A glutamate on one helix of ferritin, the iron-storage protein, sits among leucines and isoleucines at the site this nanobody is modelled to grip. The target is a ferritin from unclassified Candidatus Margulisiibacteriota. All structures and binding effects here are computed, not measured.

Target sequence: MDNSTLISILNSLIQLDFDADEGYHQAMKQTKDKVIHGQLGTFCADHERHIANLTVLVRSYGGIPVEPVQDINGIFIEGYTRLRRSTGTEGLLQAVESNEKITNREYKAAADMDLPLNVKSVIEINFADEKRHLGYLNSALAKRIWEQGRRAA

Starting nanobody: QVQLVESGGGLVQAGGSLRLSCAASGFTLSRLLVGWYRQAPGKEREFVAAINVRFGATYYADSVKGRFTISRDNAKNTVYLQMNSLKPEDTAVYYCAVSNSLLSIAEEDFQYWGQGTQVTVSS

Predicted complex (target, then binder):
Amino acid sequence: MDNSTLISILNSLIQLDFDADEGYHQAMKQTKDKVIHGQLGTFCADHERHIANLTVLVRSYGGIPVEPVQDINGIFIEGYTRLRRSTGTEGLLQAVESNEKITNREYKAAADMDLPLNVKSVIEINFADEKRHLGYLNSALAKRIWEQGRRAA
Amino acid sequence: QVQLVESGGGLVQAGGSLRLSCAASGFTLSRLLVGWYRQAPGKEREFVAAINVRFGATYYADSVKGRFTISRDNAKNTVYLQMNSLKPEDTAVYYCAVSNSLLSIAEEDFQYWGQGTQVTVSS
Repeated sequence: MDNSTLISILNSLIQLDFDADEGYHQAMKQTKDKVIHGQLGTFCADHERHIANLTVLVRSYGGIPVEPVQDINGIFIEGYTRLRRSTGTEGLLQAVESNEKITNREYKAAADMDLPLNVKSVIEINFADEKRHLGYLNSALAKRIWEQGRRAA
Repeated sequence: QVQLVESGGGLVQAGGSLRLSCAASGFTLSRLLVGWYRQAPGKEREFVAAINVRFGATYYADSVKGRFTISRDNAKNTVYLQMNSLKPEDTAVYYCAVSNSLLSIAEEDFQYWGQGTQVTVSS
């Protein structure tokens, strides 16, 4: 794989992580449940760390890291539409779950490529975070944790 | 309304060249993964080449590497497939397609397809 192709893959992931991060920030603005709000905040921190470690890789291969711009009409269009229309915790979680399914798909595609070992290692670390994000959202929706927490108090 | 229009197909002798074009209307290719697939009579459709139009990554099937070149012209909202050193085995209908993934070249991830253009390579 030549360096220009590798840089293109890395910049695509930077843009992906930026759009996922923006989706979580928007959900957090509307989230009233403090536990869920806190958890989504840790996912934002993960995405920002992914952008940082991917940026280092782009520069190490002589590339220019993309300056990402939010793309609400790109591959996350369904999730962003749900965020704009959501009026409750379930809707917000469904929206970010939709985005995380896309994020997981794209990271899996990257991880399956024939990449230099140092790059593959970073991508697999980032992908593990994205799997954990999707797992949390799946579980939170299935268990309806925003209802159980309020009832338990 | 999304439309993809292929052009540049035709009849060519073995060893010759053709350039296919894929022009888009109703949307902008510059943020998309655009691919070429081909289907010969009685065979399954197969991947030929793809380009991440925004970032420039290119992908080729092993059977066309070194002979085919995919490129873009963002000002014309068009993707090209330059086909050199054509063989009779390259005879097929060539389809342009747009993926809803930025990285995956899997056929199931291509959502919008053109009508196809015939390429015939005579021996």

Numbering runs sequentially along each chain. At the start, the nanobody's CDR3 hydrogen-bonds to that glutamate, E106, while CDR2 lies along ferritin's first helix and CDR1 reaches its D71. Each mutant is built on and compared with the baseline, the best design so far.

## L29I/N100R

L29 in CDR1 has no steady contact, and N100 in CDR3 makes a backbone hydrogen bond to ferritin's R105. What is the predicted binding outcome of L29I/N100R?

An improvement, and both mutations are kept. I29 still has no steady partner. R100 retains the bond and packs against R105 despite their like charges, while the binder's R31 loses its salt bridge to D71. The added packing may help, but neither mutation is tested alone.

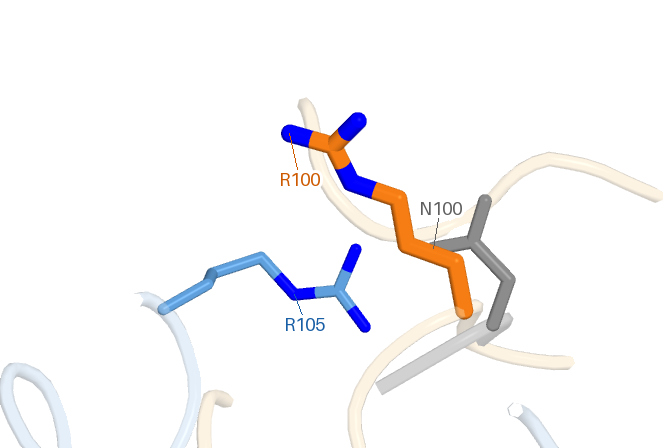
N100R beside ferritin's R105, with the old side chain gray, the new one orange and target residues blue. Throughout, dashed lines are the polar contacts of just the one model drawn; the text follows the consensus of the predictions, so the two can differ.

## A57L

A57 in CDR2 rests on ferritin's T5. Is A57L predicted to undermine what the baseline does well?

Yes, it undermines it, so alanine stays. L57 reaches I9 as well as T5, but the binder's L103 loses I9. The leucine may be trading one contact for another.

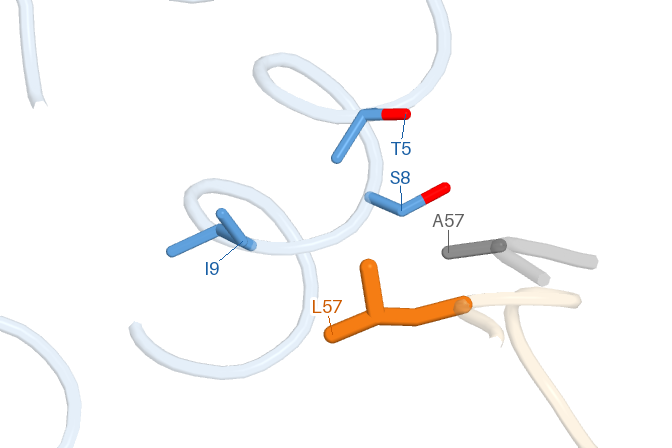
A57L with ferritin's T5, S8 and I9.

## L103R

L103 in CDR3 packs against ferritin's I9, L13, E106 and M113, and its backbone bonds to E106. Does the L103R mutant show enhanced predicted affinity?

No, it is greatly diminished, and leucine stays. No reliable pose emerges. A long, charged side chain probably fits badly into this largely hydrophobic patch.

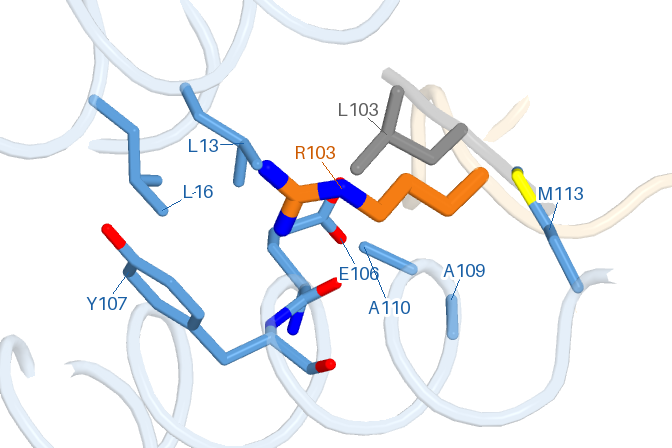
L103R, overlaid on the baseline pose, near ferritin's L13, L16, E106, A110 and M113.

## L32Y/Y59D

L32 in CDR1 makes no steady contact, while Y59 in CDR2 lies against ferritin's T5. What happens to modelled binding with L32Y/Y59D?

It gets much weaker, and the pair is dropped. The mutant cannot be placed with confidence. Added bulk at 32 or a carboxylate replacing the ring at 59 could be responsible.

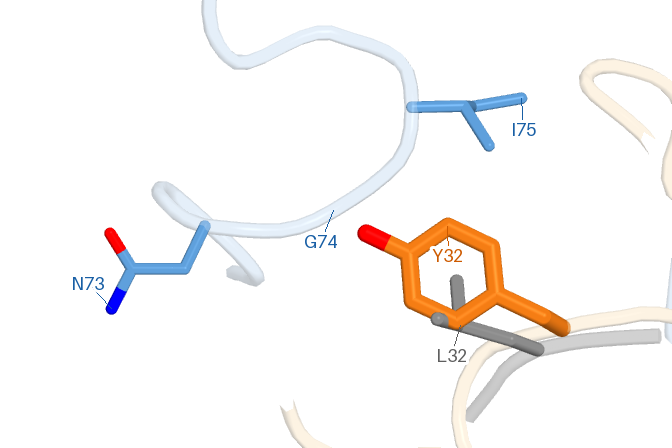
L32Y near ferritin's N73, G74 and I75.

## S101A

S101 in CDR3 hydrogen-bonds to ferritin's E106. With S101A, would the binder be expected to hold on more firmly?

No, less firmly, so serine remains. A101 only grazes E106 and the pose shifts. Some contacts form, including a salt bridge from the binder's D109 to R105, but R100 lets go of R105 and A57 leaves T5. Alanine seems too small to offer packing in return for the lost bond.

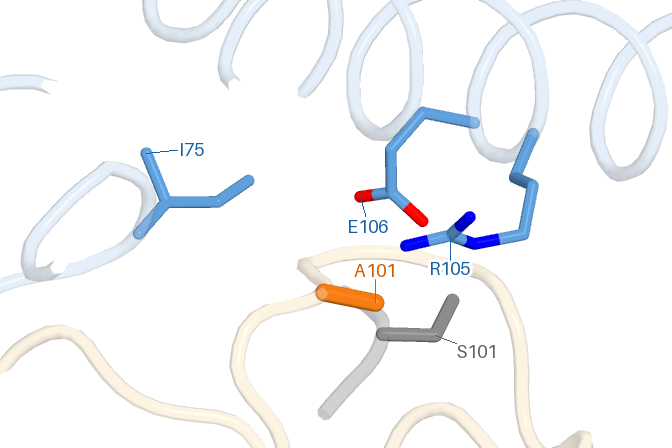
S101A with ferritin's I75, R105 and E106.

## S101L/L102Y

Next to S101 and its bond to ferritin's E106, L102 packs on I75 and bonds to E106 through its backbone. What is the computed outcome of S101L/L102Y?

A large improvement, and the pair joins the baseline. L101 packs against ferritin's I75, I102 and E106. Y102 keeps its predecessor's contacts, spreads over S12, Q15 and L16, and hydrogen-bonds to D19. Elsewhere, R31 regains its salt bridge and R100 loses its bond to R105. The larger side chains probably fill the space between the helices better, though their shares cannot be separated here.

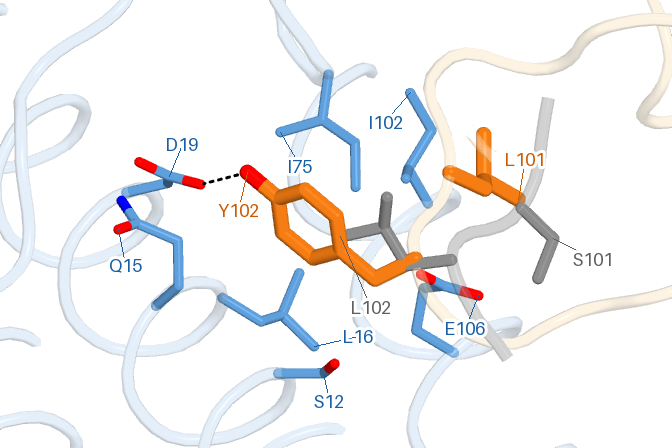
S101L/L102Y among ferritin's S12, Q15, L16, D19, I75, I102 and E106.

## R100L/Y102H

R100 now bonds to the backbone of ferritin's N73 and packs on G74 and I77, while Y102 stretches from I75 to D19. Does R100L/Y102H undermine the baseline's modelled grip?

Yes, severely, and neither mutation is kept. L100 merely brushes G74 and I75. H102 holds only I75 and the backbone bond to E106. Leucine cannot supply arginine's side-chain hydrogen bond and histidine is shorter than tyrosine, so both may contribute.

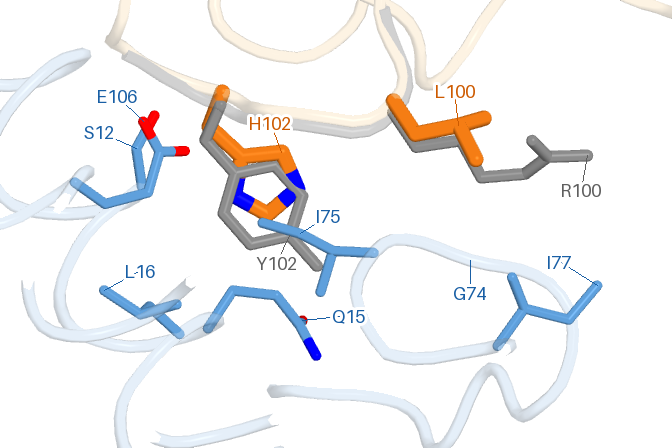
R100L/Y102H with ferritin's Q15, L16, G74, I75, I77 and E106.

## L33T

L33 in CDR1 has no steady contact with ferritin. Does L33T enhance predicted affinity?

No, it is comparable, and the baseline stands. T33 also stays off the target. Contacts shuffle elsewhere: the binder's E108 gains a salt bridge to R105, and Y102 loses its bond to D19. These changes may offset each other.

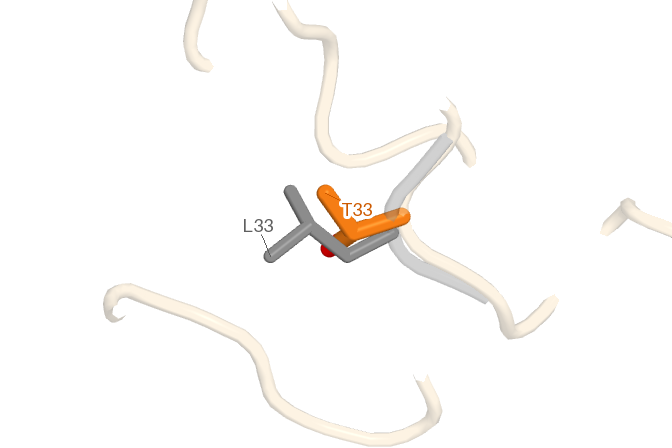
L33T, with no target residue close enough to draw.

## F55Y/G56D

F55 in CDR2 covers ferritin's S8, N11, S12, Q15 and V66, with a backbone bond to S8. G56 just skims S8. What does F55Y/G56D do to predicted binding?

It weakens it greatly, so both are discarded. Y55 retains only S12, and D56 finds no steady partner. The extra hydroxyl may not fit, or the turn may need glycine's flexibility.

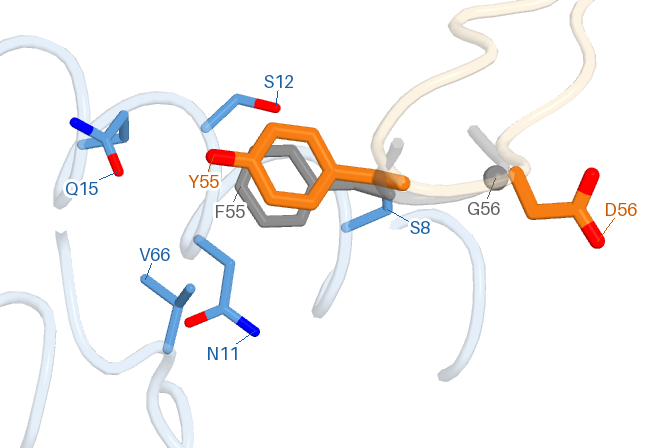
F55Y/G56D beside ferritin's S8, N11, S12, Q15 and V66.

## R100N/D109K

R100 lies along ferritin's N73, G74 and I77, and D109 in CDR3 forms a salt bridge with its R105. Would R100N/D109K hold on more firmly in the model?

No, less firmly, and the baseline is unchanged. N100 bonds to the G74 backbone and packs on G74 and I75. K109 lies against R105, putting like charges where opposite ones were. That repulsion is a plausible cause, but position 100 changes too.

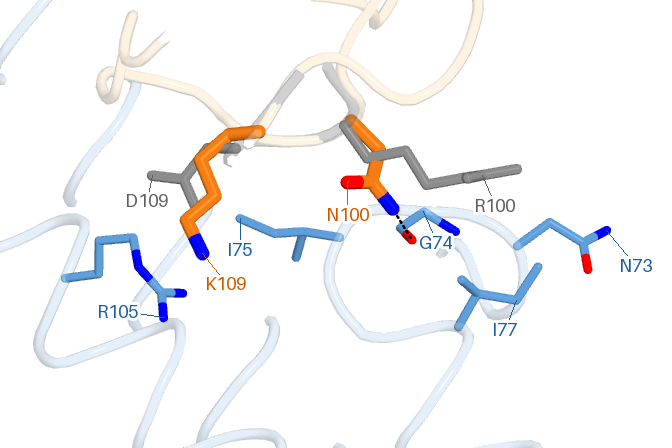
R100N/D109K with ferritin's N73, G74, I75, I77 and R105.

## A57L with L101 and Y102 present

In the current baseline, A57 makes only glancing contact with ferritin's T5 and S8. What is the predicted outcome of A57L here?

An improvement, and it is carried forward. L57 packs on I9, while the binder's L103 leaves I9 and Y102 leaves S12. The I9 exchange also occurred when this mutation scored worse, so contacts alone do not explain the reversal. With CDR3 changed, alanine was contributing little, perhaps leaving more for leucine to add.

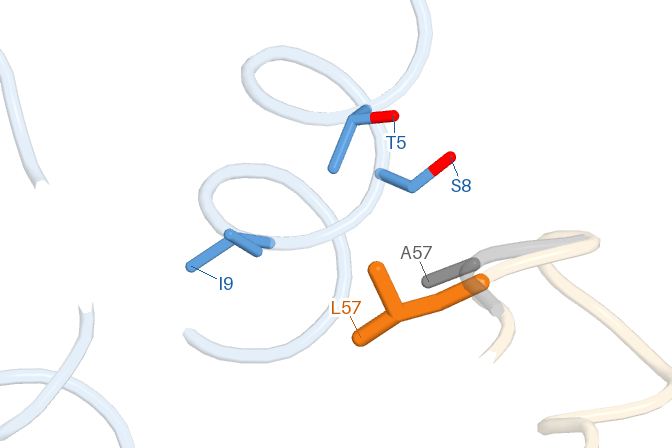
A57L alongside ferritin's T5, S8 and I9.

## N52S/Y59R

In CDR2, N52 now hardly reaches ferritin's S12, and Y59 packs on M113. Is N52S/Y59R expected to undermine the baseline?

No, it keeps pace, but is not adopted. S52 has no steady contact, and R59 still packs on M113. Arginine's hydrocarbon stem can probably stand in for the ring.

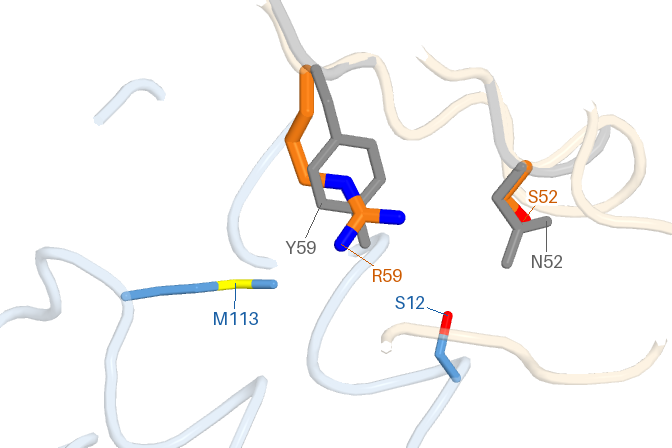
N52S/Y59R near ferritin's S12 and M113.

## Y102H

Y102 packs on ferritin's Q15, L16 and I75, with a hydrogen bond to D19 and a backbone bond to E106. Does Y102H alone enhance computed affinity?

No, it diminishes it, and tyrosine stays. H102 packs on S12 and Q15 and bonds to the S12 backbone. It keeps the E106 bond but loses L16, I75 and D19. The smaller ring apparently cannot span the site.

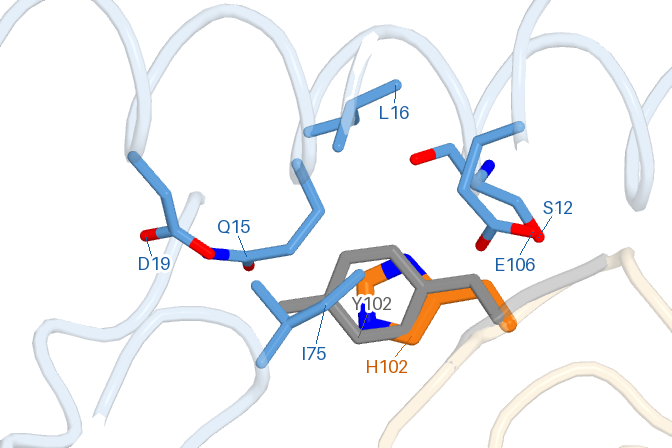
Y102H with ferritin's S12, Q15, L16, D19, I75 and E106.

## Y102L

The same tyrosine links ferritin's Q15, L16 and D19 to I75 and E106. What happens to predicted binding when Y102L restores the original leucine?

It gets weaker, so tyrosine is retained. L102 touches S12 and Q15 and keeps the backbone bond, but like histidine it misses L16, I75 and D19. Tyrosine's reach probably matters beyond its D19 bond, which L33T lost without a net penalty.

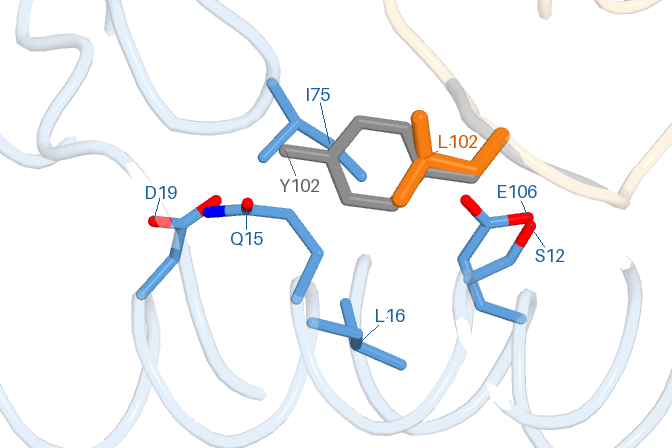
Y102L with ferritin's S12, Q15, L16, D19, I75 and E106.

## N52T/Y102L

N52 only skims ferritin's S12, while Y102 has its broad footprint around L16. Would N52T/Y102L give a firmer predicted hold?

No, a far looser one, and both are set aside. T52 has no steady contact, and L102 keeps only S12 and the E106 bond. The binder's R31 switches from D71 to D19, Y59 leaves M113, and R100 loses its bond to N73. The drop exceeds that of Y102L alone, suggesting that the branched threonine unsettles the fit in this setting.

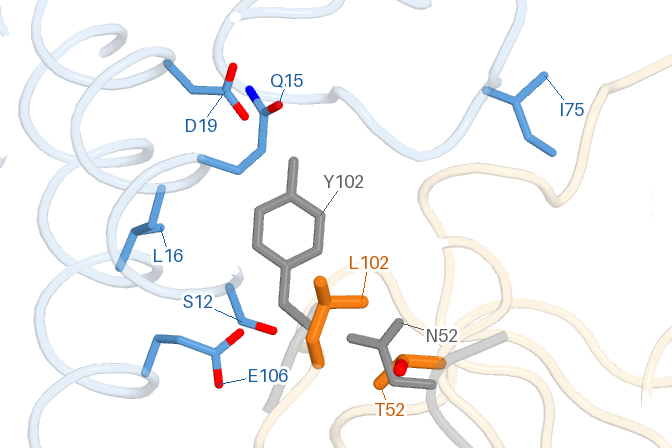
N52T/Y102L near ferritin's S12, Q15, L16, D19, I75 and E106.

## R31Q

R31 in CDR1 packs against ferritin's D71 and forms a salt bridge with it. What is the modelled outcome of R31Q?

A reduction, so arginine stays. Q31 only brushes N73, and the binder's R54 loses a bond to the backbone of E67. Shorter and uncharged, glutamine likely cannot replace the ion pair.

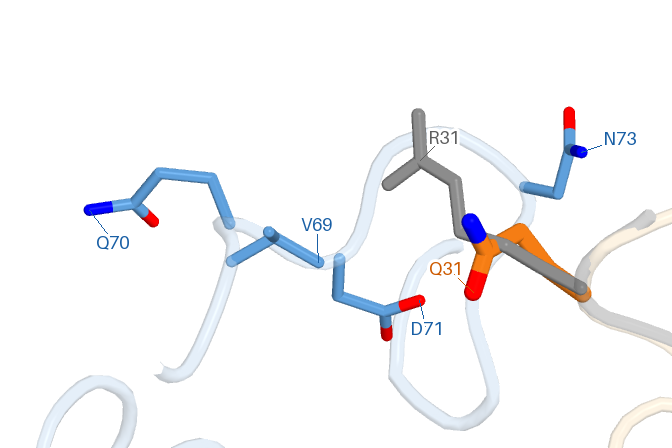
R31Q beside ferritin's V69, Q70, D71 and N73.

## What this ferritin wants from a binder

The best design carries L29I/A57L/N100R/S101L/L102Y. Its predicted binding is far better than the starting nanobody's, and its interface is modelled with confidence.

Final nanobody: QVQLVESGGGLVQAGGSLRLSCAASGFTISRLLVGWYRQAPGKEREFVAAINVRFGLTYYADSVKGRFTISRDNAKNTVYLQMNSLKPEDTAVYYCAVSRLYLSIAEEDFQYWGQGTQVTVSS

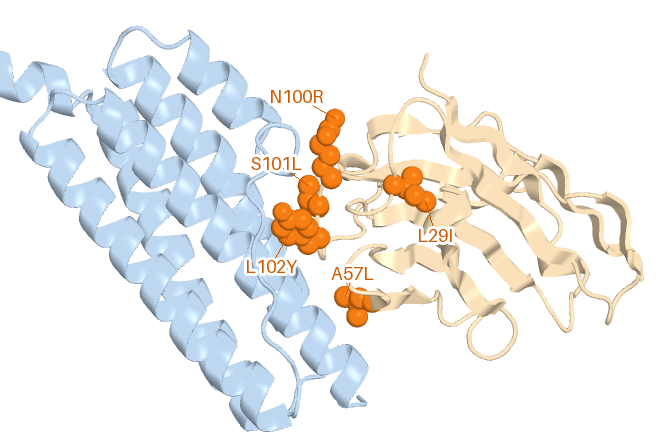
The final complex, with ferritin pale blue, the nanobody pale orange and side chains that differ from the start as orange spheres.

The predictions favor a CDR3 whose backbone, at 102 to 104, bonds to ferritin's E106 while large side chains pack around it. That means leucine at 101 against I75 and I102, tyrosine at 102 reaching L16, I75 and D19, and leucine at 103 against L13. In CDR2, the favored design keeps F55 and G56 by the first helix, and leucine at 57 helps once the new CDR3 is in place. At the edges, it pairs the binder's R31 with D71 and its D109 with R105, and lays R100 along the loop around G74. Positions 33 and 59 accept some change.

The predictions disfavor arginine at 103, alanine at 101, smaller side chains at 102 and glutamine at 31. L32Y/Y59D, F55Y/G56D, R100L/Y102H, R100N/D109K and N52T/Y102L are also best avoided, although the blame within most of these pairs remains unresolved.